Scientist: The target is small ribosomal subunit protein bS16 from a Cloacimonadota bacterium: MIILRLKRGGRKKSPYYKVVAAEKDMKRDGRNVEELGFYHPCANPAAFQLKEDRVAYYLTNGATMSDTVKSLVKKAGIKLPS

The starting antibody Fv, numbered sequentially along each chain, is: VH: QVQLVQSGAEVKKPGSSVKVSCRASGGTFSNYAISWVRQAPGQGLEWMGGIIVSYGTTHYAQKFQGRVTITADASTSTAYMELSSLRSEDTAVYYCARGSDDIASLLITPADYFHYWGQGTLVTVSS VL: AIRMTQSPSSVSASVGDRVTITCRASQSVGYALAWYQQKPGKAPKLLIYSADDLESGVPSRFSGSGSGTDFTLTISSLQPEDFATYYCQQIKSGEPTFGPGTKVDIK

Colleague: All structures and outcomes here are computed predictions, not measurements.

Scientist: With H: and L: marking the binder's heavy and light chains, and target residues unprefixed, what does H:Y55L+H:S105Y do?

Colleague: Predicted affinity decreases, so the start remains our reference. There, H:Y55 rests against C42, while H:S105 has no stable partner. The new design cannot be placed reliably, leaving it unclear whether removing one ring or adding the other hurts.

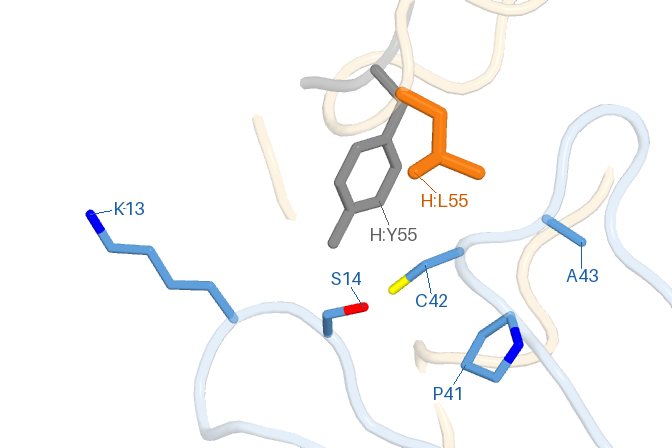
H:Y55L overlaid on the earlier pose near P41 and C42, with the old side chain gray, the new one orange and target residues blue. Only one of the repeated predictions is pictured each time, with dashes for its possible hydrogen bonds; the text follows the consensus of the predictions, so the two can differ.

Scientist: What about H:Y113D+L:A32Y?

Colleague: It underperforms in silico. H:Y113 originally grazes K74 and K75, and L:A32 skims K75 through G77. An acid might suit those lysines, but tyrosine may crowd the neighboring backbone. The new pose is too uncertain to tell.

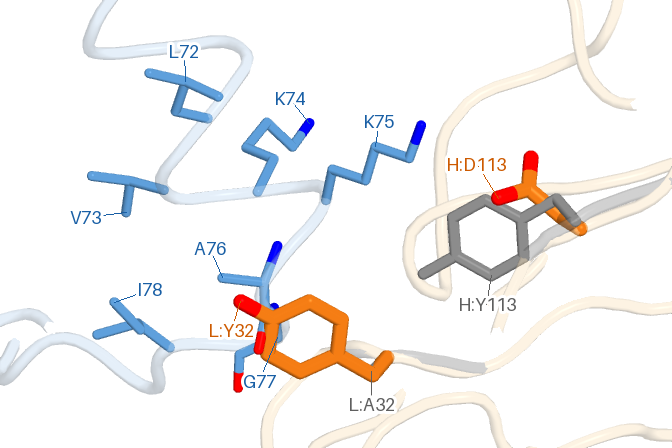
H:Y113D+L:A32Y overlaid on the earlier pose beside K74 through G77.

Scientist: And H:L107I+L:D53N?

Colleague: Predicted affinity increases, making this the reference. In CDR-H3, H:L107 nestles against Y39, F48, L72 and K75, whereas isoleucine instead makes a backbone hydrogen bond to Y39. L:D53 gives up its salt bridge with K74, and the asparagine only brushes L80. These contacts don't explain the gain, and neither edit can be credited alone.

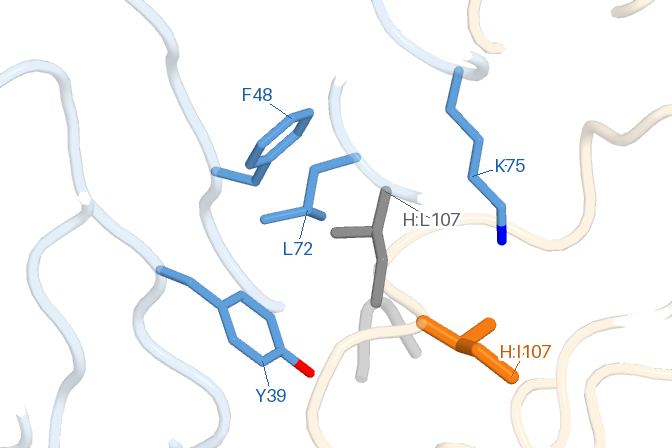
H:L107I with Y39, F48, L72 and K75.

Scientist: How does L:A32F fare?

Colleague: The modelled interface deteriorates sharply. The CDR-L1 alanine just reaches G77, and phenylalanine yields no dependable pose. A rigid ring probably needs more room than this spot offers.

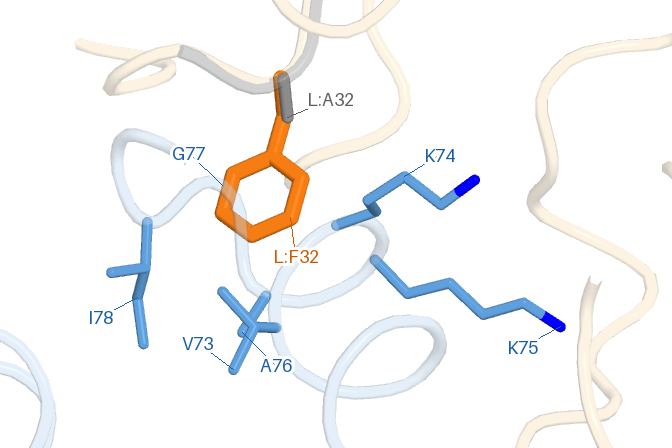
L:A32F overlaid on the earlier pose beside V73 through I78.

Scientist: What happens with L:V29Q+L:A32Q?

Colleague: Predicted affinity decreases greatly. Both original residues lightly touch G77, and the glutamines cannot be positioned with confidence. Longer polar side chains may disturb the loop's fit, though either edit could be responsible.

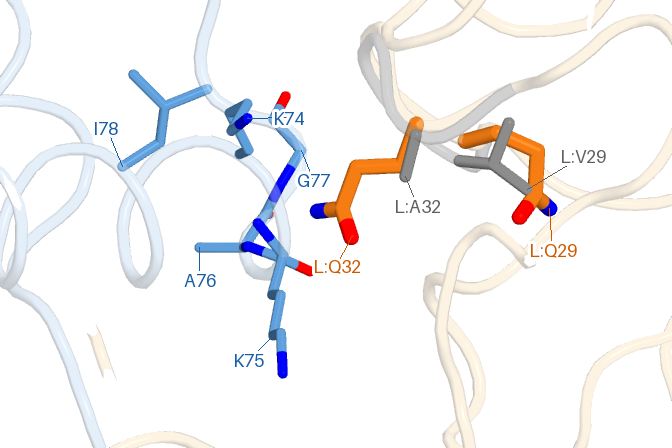
L:V29Q+L:A32Q overlaid on the earlier pose beside K74 through I78.

Scientist: What does H:S105L+H:D112W give?

Colleague: It is expected to reduce affinity substantially. In the reference, the H:S105 backbone hydrogen-bonds to Y39, and H:D112 forms a salt bridge with K75. The new geometry is unresolved, but tryptophan cannot supply that negative charge, a plausible cost.

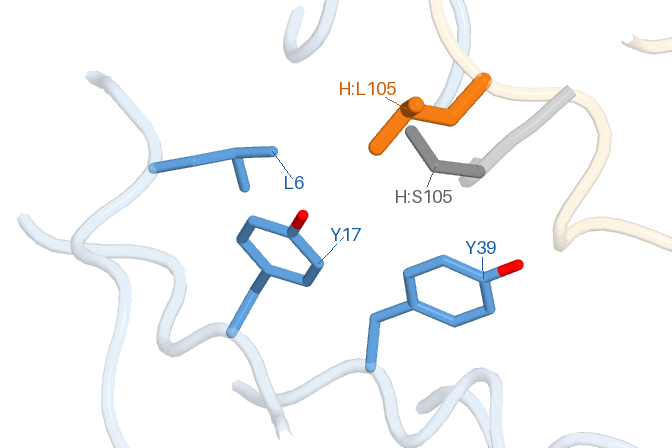
H:S105L overlaid on the earlier pose near L6, Y17 and Y39.

Scientist: And L:G30H?

Colleague: This design underperforms in silico. Glycine sits at the fringe of G77, and histidine's placement is uncertain. The loop may depend on glycine's small size or backbone freedom.

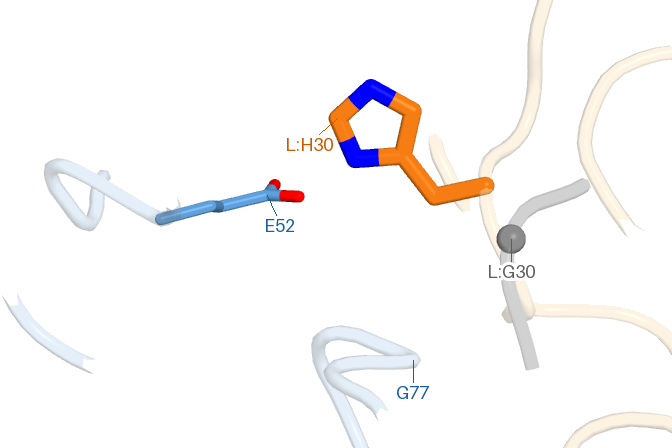
L:G30H with E52 and G77.

Scientist: How about L:Y31N+L:K92R?

Colleague: The modelled interface deteriorates badly. L:Y31 lies against K79 and shares a backbone-to-backbone hydrogen bond with G77, while L:K92 pairs with E52 and bonds to the A76 backbone. No trustworthy pose emerges afterward. Asparagine sacrifices the ring's broad surface, and arginine keeps the charge but changes its geometry; either might matter.

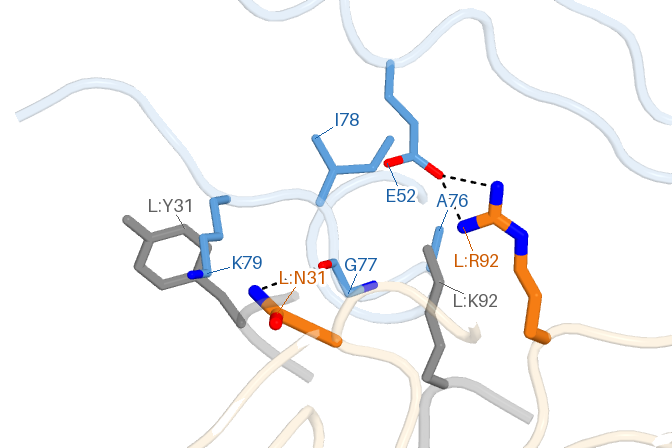
L:Y31N+L:K92R with E52 and A76 through K79.

Scientist: What comes of H:Y55L+L:Y31L?

Colleague: A large decrease in predicted affinity. H:Y55 leans on P41 in the reference and L:Y31 on K79, but the leucines' contacts cannot be established. Flat rings may cover proline and lysine's hydrocarbon stem better than branched side chains do.

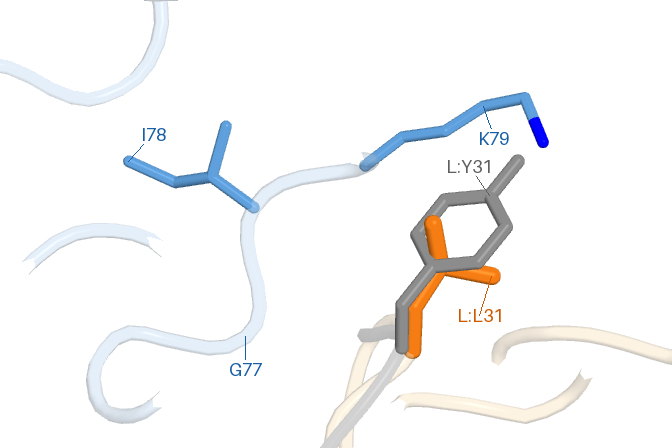
L:Y31L overlaid on the earlier pose near G77, I78 and K79.

Scientist: What about H:L106G?

Colleague: Predicted affinity increases greatly, and this becomes the reference. Leucine presses against the target's L6 and T68, whereas glycine merely grazes T68 and S71. Its neighbor H:I107, however, gains packing with F48 and K75 and a backbone hydrogen bond to S71. Less bulk and more flexibility probably let CDR-H3 settle against that helix.

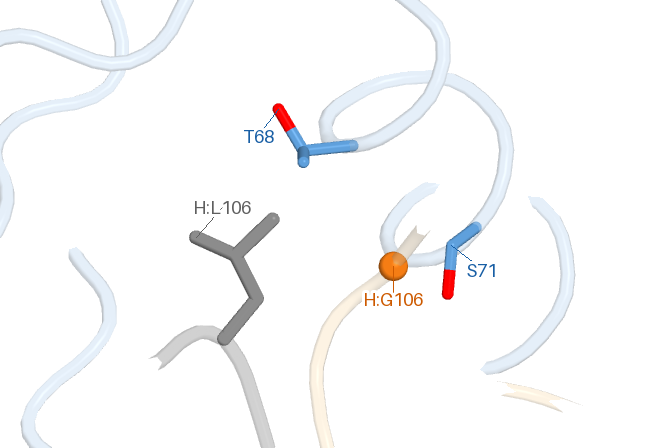
H:L106G near T68 and S71, with the old binder overlaid on the new pose.

Scientist: How does H:I52Y+L:A32N do?

Colleague: It underperforms severely in silico. Both positions previously make only glancing contact. Now tyrosine packs against P41 and hydrogen-bonds to its backbone, and asparagine bonds to the G77 backbone. Although further contacts appear, H:T57 and H:Y113 lose their bonds to the P41 and K74 backbones, and H:T109 leaves F48. The additions may displace a better arrangement.

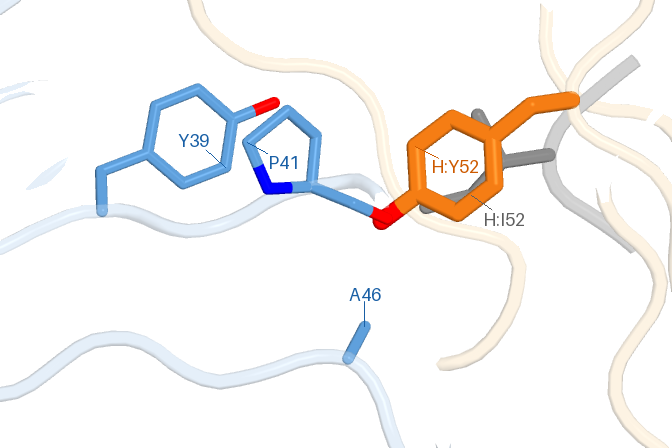
H:I52Y with Y39, P41 and A46.

Scientist: And L:Y31W+L:I91D?

Colleague: That is expected to reduce affinity markedly. L:Y31 spans G77, I78 and K79 in the reference, and L:I91 rests on K75. Without a reliable new pose, I can only infer that tryptophan is too large, or that aspartate poorly replaces nonpolar packing, even beside a lysine.

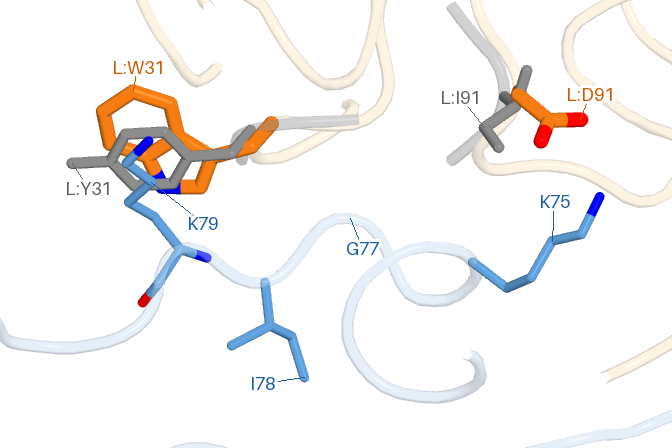
L:Y31W+L:I91D with K75, G77, I78 and K79.

Scientist: What does L:K92Y do?

Colleague: The modelled interface deteriorates. Lysine's salt bridge with E52 and bond to the A76 backbone give way to a faint touch on A76. H:I107 also shifts its packing from F48 and K75 to S71. Losing the charge pair likely contributes.

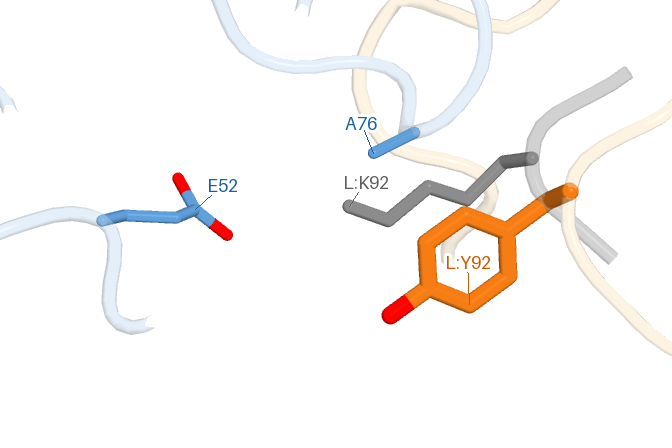
L:K92Y with E52 and A76.

Scientist: What about the reversion H:I107L?

Colleague: Predicted affinity decreases. Leucine keeps the same packing with Y39, F48, L72 and K75 and the same backbone bonds, but H:T109 loses F48. This isolates a preference for isoleucine in the present loop, perhaps because branching nearer the backbone helps position its neighbors.

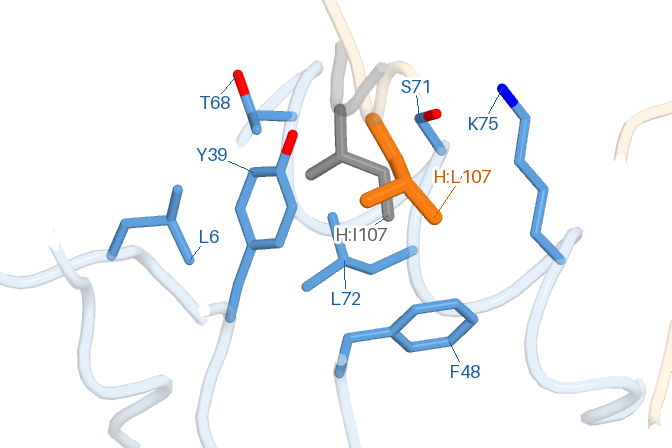
H:I107L with Y39, F48, S71, L72 and K75.

Scientist: How does L:G30F+L:S50D fare?

Colleague: It underperforms by a wide margin in silico. Phenylalanine packs against E52 and G77, where glycine hardly reaches G77. Aspartate, like serine, only skims K74 and forms no salt bridge. Meanwhile H:T109 loses F48 and H:Y113 loses its bond to the K74 backbone, suggesting that light-chain edits can unsettle CDR-H3.

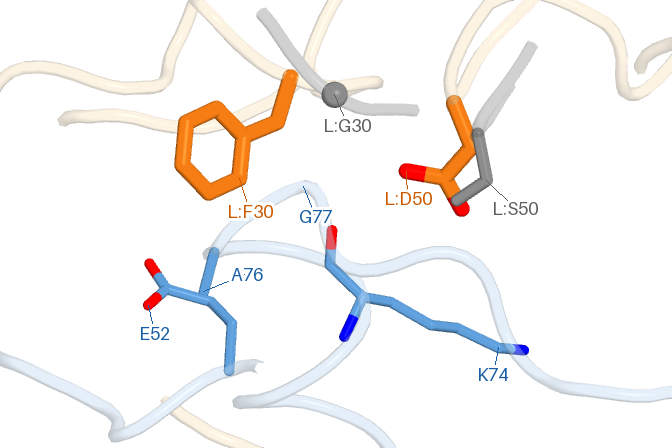
L:G30F+L:S50D with E52, K74, A76 and G77.

Scientist: And H:D112W alone?

Colleague: Predicted affinity decreases steeply. Aspartate both packs against K75 and pairs with its charge, while tryptophan leaves the pose undetermined. Lost charge or added bulk could explain this, and perhaps the earlier result with H:S105L too.

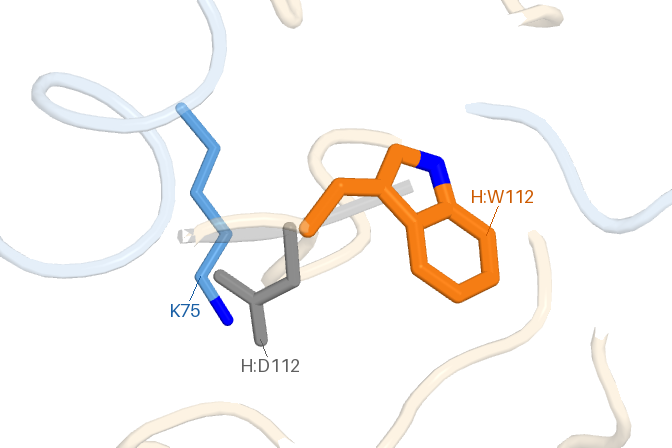
H:D112W overlaid on the earlier pose beside K75.

Scientist: What happens with H:Y55T+H:S105Y?

Colleague: The modelled interface deteriorates. H:Y55 covers P15, P41 and C42, but threonine finds no lasting contact. H:Y105, like the serine, only brushes D67 and T68. H:T57 moves from P41 and C42 to N44, and H:I108 loses its backbone bond to Y39. Removing the CDR-H2 ring is a plausible cause, though not an isolated one.

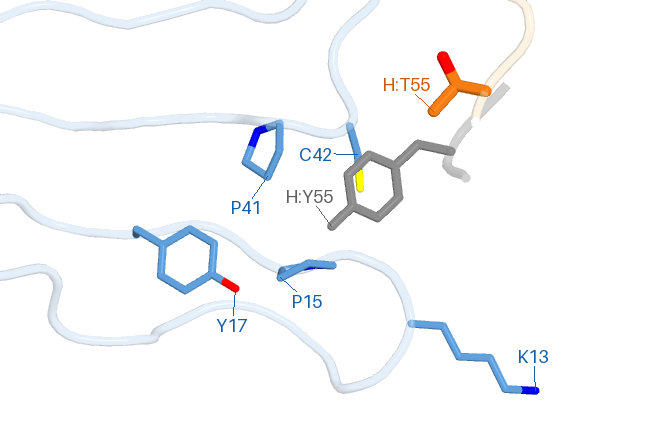
H:Y55T with P15, P41 and C42.

Scientist: Which design is best overall?

Colleague: H:L106G+H:L107I+L:D53N far outperforms the start in silico, with moderate confidence in its modelled interface. Its sequence is: VH: QVQLVQSGAEVKKPGSSVKVSCRASGGTFSNYAISWVRQAPGQGLEWMGGIIVSYGTTHYAQKFQGRVTITADASTSTAYMELSSLRSEDTAVYYCARGSDDIASGIITPADYFHYWGQGTLVTVSS VL: AIRMTQSPSSVSASVGDRVTITCRASQSVGYALAWYQQKPGKAPKLLIYSADNLESGVPSRFSGSGSGTDFTLTISSLQPEDFATYYCQQIKSGEPTFGPGTKVDIK

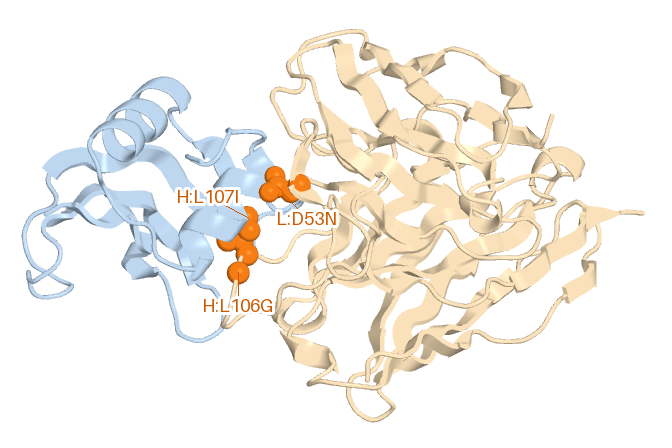
The final complex, with the target pale blue, the binder pale orange and side chains differing from the start as orange spheres.

Scientist: So what does this target want from a binder?

Colleague: The predictions favor a CDR-H3 that seats isoleucine at H:107 against Y39, F48, L72 and K75, with glycine at H:106 apparently making room. The H:I108 backbone bonds to Y39, and H:T109 packs against F48. Around K75 they favor both acids, H:D101 and H:D112, and nonpolar packing from L:I91. Further salt bridges join L:K92 to E52 and L:D52 to K79.

On the flanks, the favored design keeps tyrosines at H:55, over P15, P41 and C42, and at L:31, along G77 through K79, although the evidence for both comes from paired edits. Small residues appear preferable at L:30 and L:32, since every design enlarging either underperforms in silico. The predictions argue against crowding G77, replacing the charges at H:112 or L:92 with aromatic rings, and adding local contacts at the expense of the CDR-H3 fit.